Editing a nanobody against ribosomal protein bS16

The target was small ribosomal subunit protein bS16 from Gammaproteobacteria: MVKIRLARYGNKKRPFYKIVAADSRFSRDGRFIEQLGYFNPLSKDITTSLQININRIIYWKQNGAQISDRSNKLIKLFKKNKATL

The starting binder was a 126-residue nanobody: EVQLVESGGGLVQAGGSLRLFCAASGFTFSDSTMAWLRQAPGKRREWVADIYILGFALYADSVKDRFTISRDNAKNTVSLQMNSLKPEDTAIYFCARERDIPGVVYDSDEEAYDYWGQGTQVTVSS

Residues are numbered sequentially along each chain, without an antibody scheme. All structures were generated by a model, and effects on binding were predicted from them rather than measured.

The site was rich in positive charge. The binder's CDR3 ran past target K3, R5, R8 and K12, while its CDR2 covered a less polar patch formed by target P15, Y17, F39, P41 and L42. Framework and CDR2 residues also met the target helix carrying R70 and K73. Each step edited the current lead, meaning the best design so far.

1. The E98L/G103Y form of the binder was predicted to grip the target far less tightly. E98 had formed salt bridges with target R8 and R70 and a hydrogen bond to target Y17, none of which a leucine side chain can make. G103 had paired its backbone with target R8, where tyrosine may not have fitted. The variant could not be placed reliably, and either edit could have been responsible.

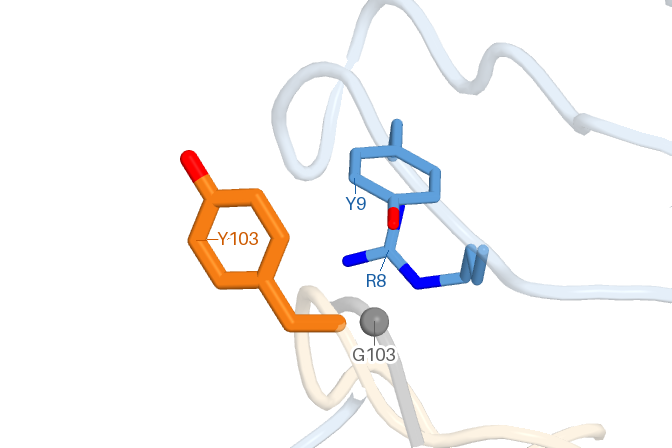
G103Y is shown near target R8 and Y9, with the old residue in gray, the new side chain in orange and the target's residues in blue. Each close-up shows one of several predicted models, with close polar atoms joined by dashes; the text goes by what most predictions agree on, which may be fewer bonds.

2. Following R99Y/Y113V, the target was expected to be bound much worse than by the current lead. R99 had only grazed target R8, as Y113 had target R70, and the variant gave no dependable complex. Such slight contacts did not explain the loss, though these residues may have supported the shape of CDR3.

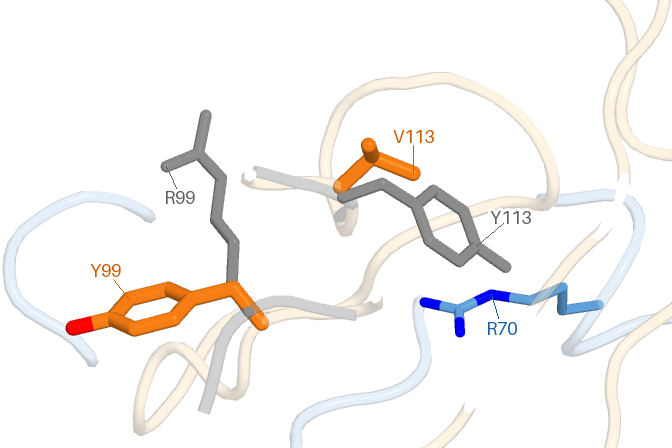
R99Y/Y113V is shown near target R70, with the variant laid onto the earlier design's pose.

3. Consider D50E/D107T, which hurt predicted binding. D50 had formed a salt bridge with target R70, and D107 another with target K3. The new binding geometry was uncertain, but threonine removed a charge, and the longer glutamate may have misplaced the other.

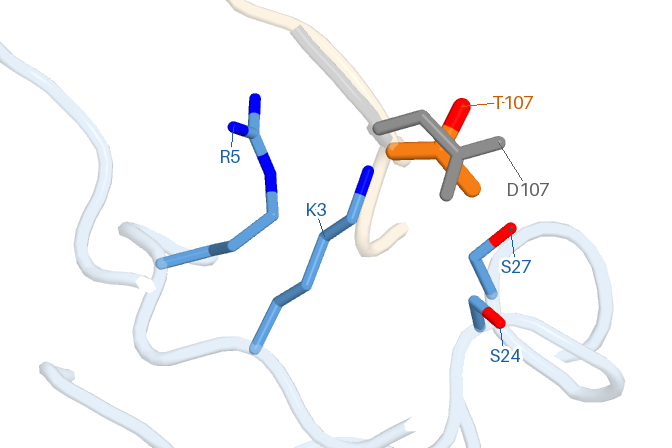
D107T is shown with target K3, R5, S24 and S27.

4. The predicted outcome of I53Q/Y59D for engagement of the target was an improvement, and it became the current lead. In CDR2, I53 had rested against target P15 and L42. Glutamine kept the P15 contact and hydrogen-bonded to the backbone of target K12. D59 formed a salt bridge with target K73, which tyrosine had hardly reached. Either new polar contact may have helped offset the loss of binder D100's salt bridge to target K12.

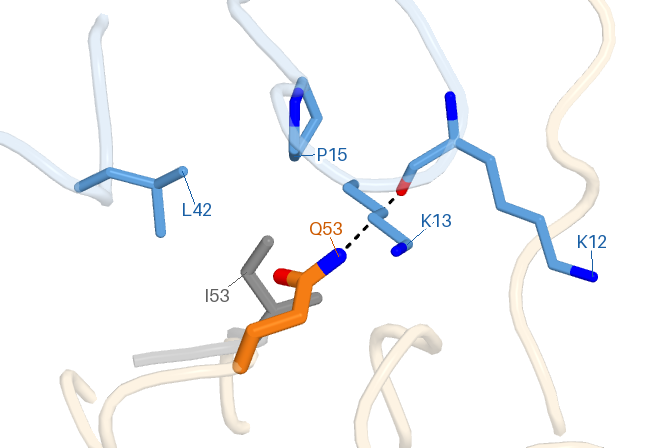
I53Q is shown with target K12, K13, P15 and L42.

5. The E98R/R99K variant looked like a far worse binder than the current lead in the prediction, and its placement was unreliable. Arginine put a positive charge where E98 had paired with target R8 and R70, making repulsion a likely cause. R99K kept its charge at a position that had bonded to target R8 through the backbone, but its effect could not be separated.

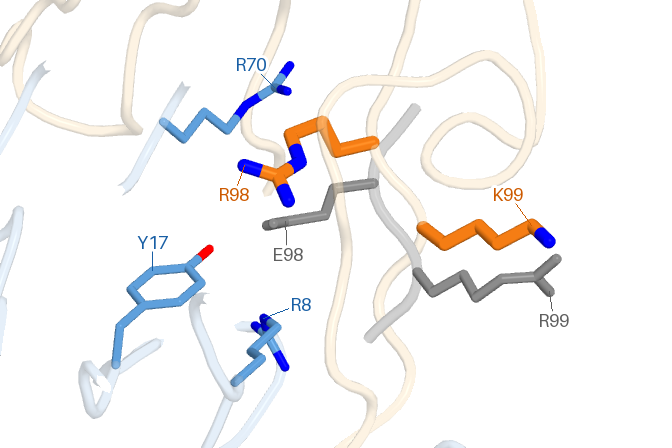
E98R/R99K is shown with target R8, Y17 and R70.

6. The F56N/I-for-proline pair F56N/P102I gave a form predicted to grip the target far more tightly, and both edits were carried forward. F56 had lain against target F39 and I46, whereas asparagine hydrogen-bonded to the backbone of target P41 and S43. A small amide suits a loop with exposed peptide groups. In CDR3, I102 settled against target Y9, which proline had only brushed. The gain could have come from either site or both.

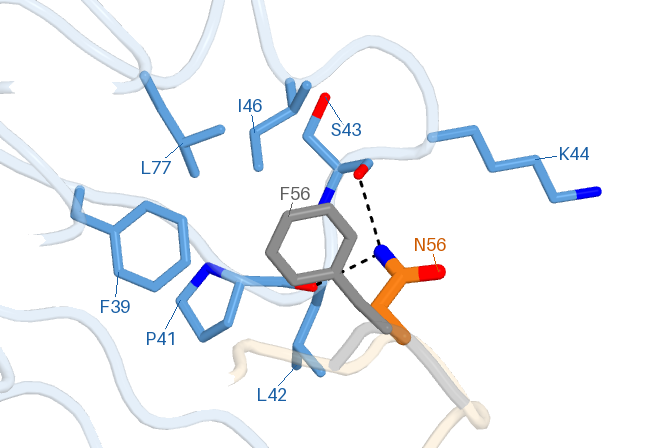
F56N is shown with target F39, P41, S43 and I46.

7. Following Q53I/I102P, the target was expected to be bound much worse than by the current lead. I53 touched target K13 and L42 but lacked glutamine's bond to the target K12 backbone. Proline still met target Y9, while binder N56 lost its bond to target S43. The missing hydrogen bonds offered a plausible explanation.

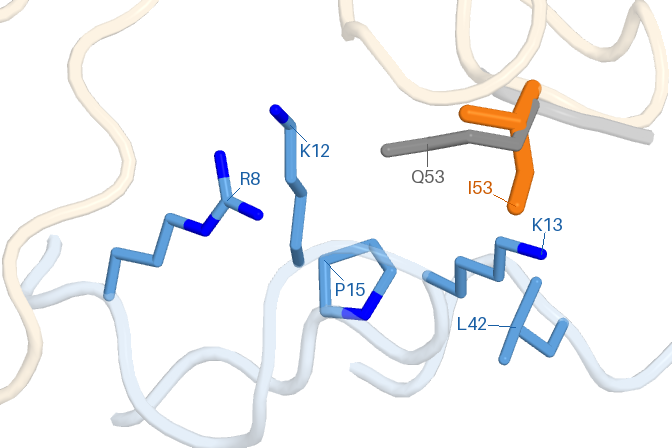
Q53I is shown with target K12, K13, P15 and L42.

8. Take L54N/I101E/D107E/Y113R, which helped predicted binding and became the current lead. N54 kept leucine's contact with target L42 and added a bond to its backbone. E107 traded a salt bridge with target K3 for one with target R5 and hydrogen-bonded to target S27. Nearby, binder V104 gained a backbone bond to target R8. Position 101 remained peripheral, and R113 brought a like charge near target R70, so not every edit necessarily contributed.

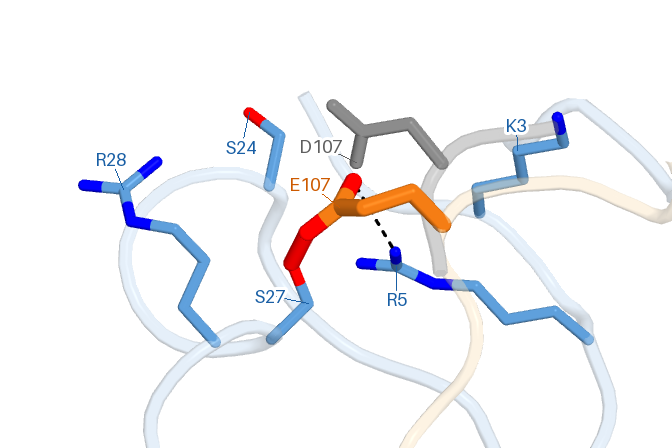
D107E is shown with target K3, R5, S24 and S27.

9. The computed outcome of Y52F/N54L/E107D/R113Y was a loss of binding. F52 kept tyrosine's contacts with target Y17, F39 and P41. However, L54 gave up the bond to the target L42 backbone, and D107 returned the salt bridge from target R5 to K3. A new hydrogen bond from Y113 to target R70 apparently did not compensate.

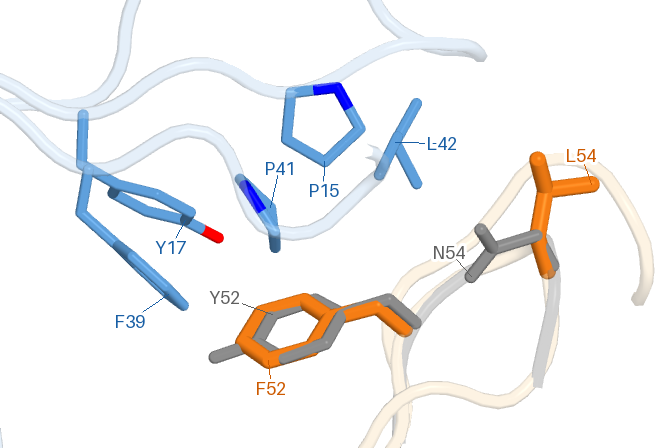
Y52F/N54L is shown with target Y17, F39, P41 and L42.

10. The L58W/E98D variant looked like a much worse binder than the current lead when modelled. Tryptophan added target F39 and R70 to leucine's contacts with target K73 and L74. D98 still bonded to target Y17 but lost the salt bridges to target R8 and R70. Aspartate was probably too short despite its charge, although the bulky tryptophan may also have interfered.

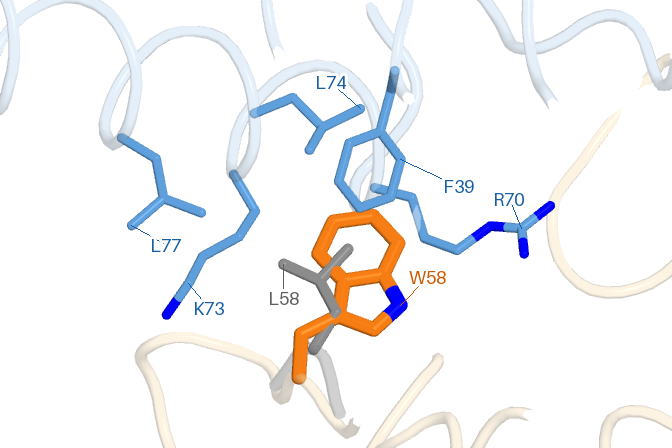
L58W is shown with target F39, R70, K73 and L74.

11. The Q53I/N56Y/V105I/R113Y form was predicted to hold the target far less tightly. I105 reached target S27 and F32 while losing valine's contact with target V20, and Y113 removed the like charge beside target R70. Meanwhile, I53 and Y56 leaned on target L42 and F39, respectively, in place of hydrogen bonds to the target backbone. That exchange was a likely cost.

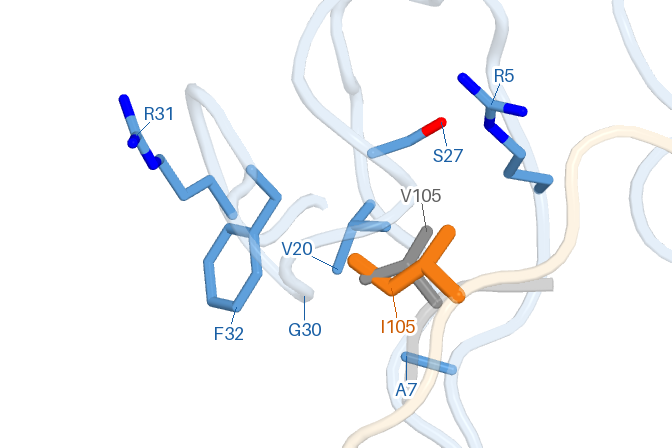
V105I is shown with target R5, A7, V20, S27 and F32.

12. Following N56F/I102P, predicted binding was much worse than with the current lead. F56 returned to target F39 without the bonds to target P41 and S43, and proline only skimmed the region where isoleucine had met target Y9 and N11. Undoing step 6 supported the value of that pair without separating its members.

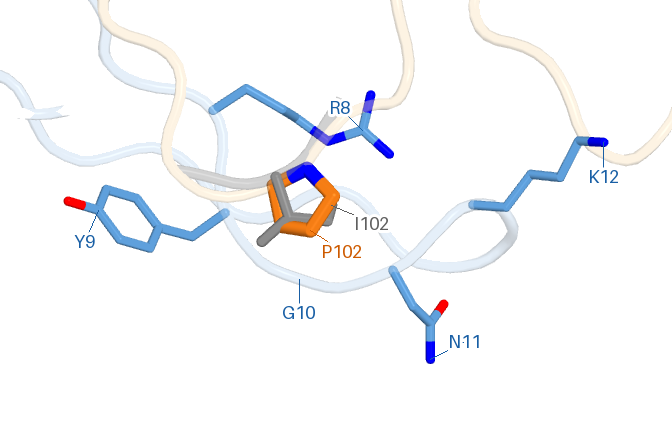
I102P is shown with target R8, Y9, G10 and N11.

13. Consider T33V/N56Y/D59Y/R113Y, which greatly hurt predicted binding. Position 33 in CDR1 made little contact before or after. Y56 lost the bonds to target P41 and S43, and Y59 lost the salt bridge to target K73 while keeping its backbone bond. These losses may have outweighed Y113's hydrogen bond to target R70.

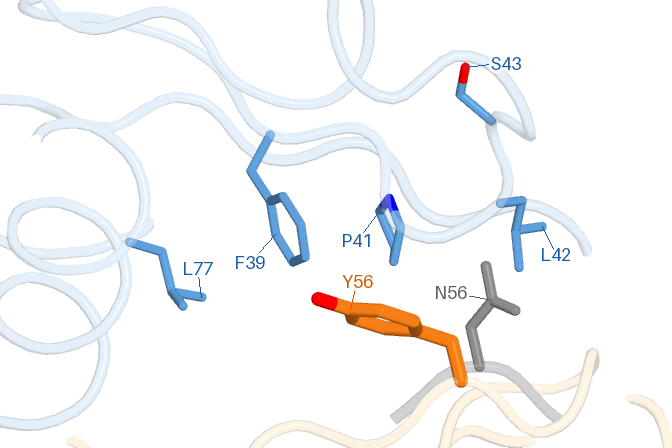
N56Y is shown with target F39, P41, S43 and L77.

14. The predicted outcome of Y52R/I102F/E107D/A112I for engagement of the target was a large loss, with no trustworthy geometry to inspect. Arginine may have been a poor match for target Y17, F39 and P41, where the ring of Y52 had sat. The other edits enlarged the residue against target Y9, shortened the acid paired with target R5 and added bulk near target R70, leaving the cause unresolved.

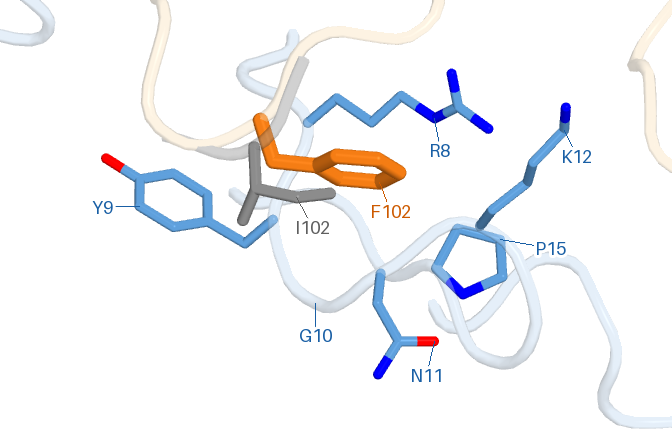
I102F is shown with target R8, Y9, N11 and K12.

15. The T33V/Q53I/D59Y/R113Y variant looked like a far worse binder in the computation. V33 and Y113 scarcely met the target, while I53 lost the bond to target K12 and Y59 the salt bridge to target K73. Binder V104 and Y106 also lost their backbone bonds to target R8 and L6, suggesting that the disturbance spread beyond the edited positions.

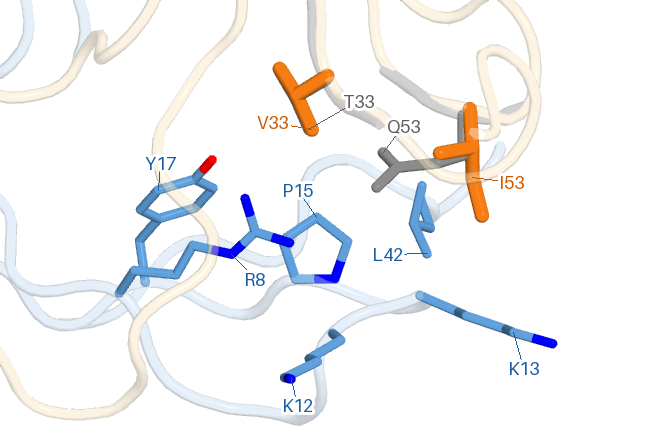
Q53I/T33V is shown with target K12, P15, Y17 and L42.

16. The I102V/Y106F form was predicted to grip the target about as tightly as the current lead, which was retained. Valine kept the contacts with target Y9 and N11 and added target G10 and K12. F106 preserved both the backbone bond to target L6 and the packing against target L6 and R8, so the tyrosine hydroxyl appeared dispensable. Binder E98 lost its salt bridge to target R8 without an evident net cost.

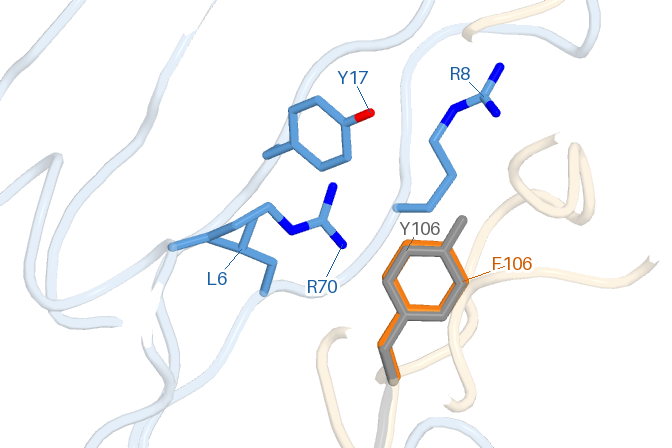
Y106F is shown with target L6, R8, Y17 and R70.

17. Following N56F/D59Y/E107D/R113Y, the target was expected to be bound much worse than by the current lead. F56 lost the bonds to target P41 and S43, Y59 lost the salt bridge to target K73, and D107 paired its charge with target K3 instead of R5. Y113 bonded to target R70. As in steps 11 to 13, an aromatic residue at 56 coincided with binder N54 losing its bond to target L42, suggesting that the two asparagines worked together.

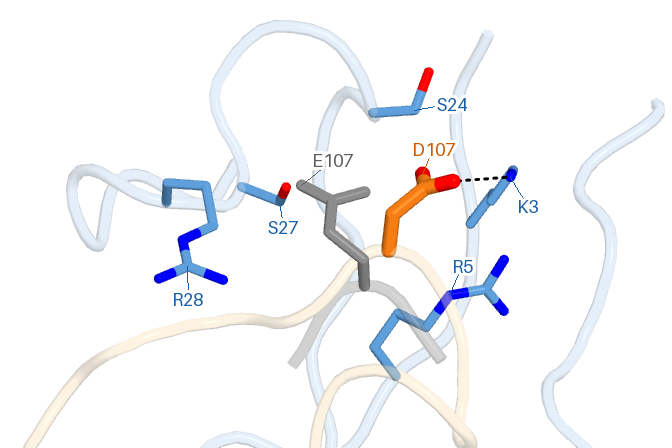
E107D is shown with target K3, R5, S24 and S27.

18. Take Y52W/D59G, which left predicted binding about the same and was not carried forward. Tryptophan kept tyrosine's contacts with target Y17, F39 and P41 and added a hydrogen bond to that Y17. G59 retained the backbone bond to target K73 but lost the salt bridge. Either that bridge mattered little or tryptophan made up for it.

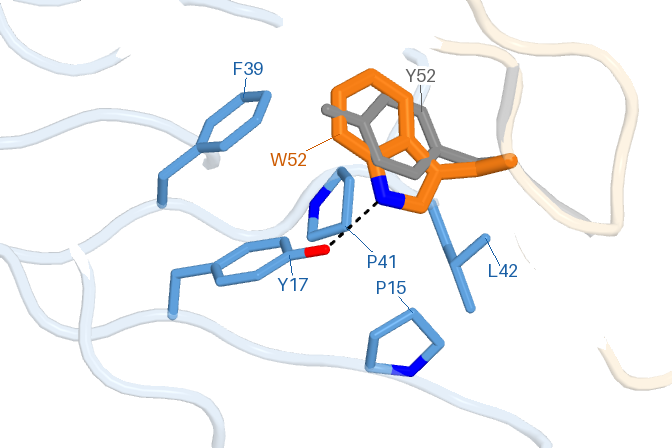
Y52W is shown with target P15, Y17, F39 and P41.

The best design overall came from step 8 and carried I53Q/L54N/F56N/Y59D/I101E/P102I/D107E/Y113R. It was predicted to bind far better than the starting nanobody, with a confidently modelled interface.

Its sequence was: EVQLVESGGGLVQAGGSLRLFCAASGFTFSDSTMAWLRQAPGKRREWVADIYQNGNALDADSVKDRFTISRDNAKNTVSLQMNSLKPEDTAIYFCARERDEIGVVYESDEEARDYWGQGTQVTVSS

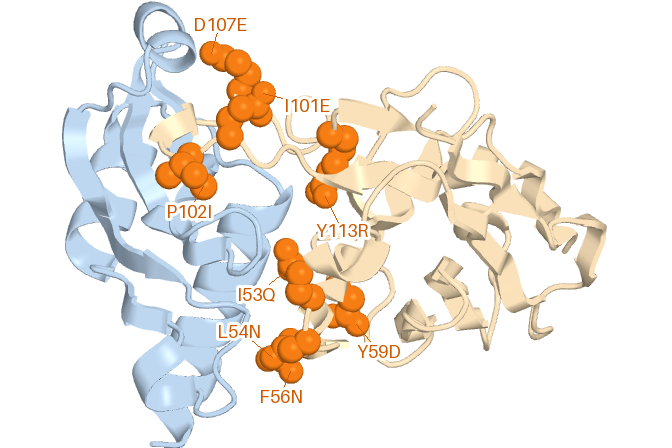
The whole final complex is shown with the target in pale blue, the binder in pale orange and the side chains that differ from the start as orange spheres.

In CDR2, the predictions favored amide side chains that could reach the backbone of the target's loops: Q53 for target K12, N54 for target L42, and N56 for target P41 and S43. Beside them, an aromatic residue at binder position 52 suited the patch of target Y17, F39 and P41.

They also favored acids facing the target's basic residues, with E98 between target R8 and R70, E107 at target R5 and D50 at target R70. The case for D59 at target K73 was weaker, and E101 and R113 had no demonstrated benefit of their own. In CDR3, the favored designs had isoleucine or valine at 102 against target Y9, tyrosine or phenylalanine at 106, and backbone pairing with target L6 and R8.

The predictions argued against hydrophobic replacements for the CDR2 amides, against proline at binder position 102, and against shortening E98 or removing or reversing its charge. Because every step combined edits, these preferences were inferred from groups of changes. Together they favored well-placed hydrogen bonds and acids with enough reach over added hydrophobic bulk.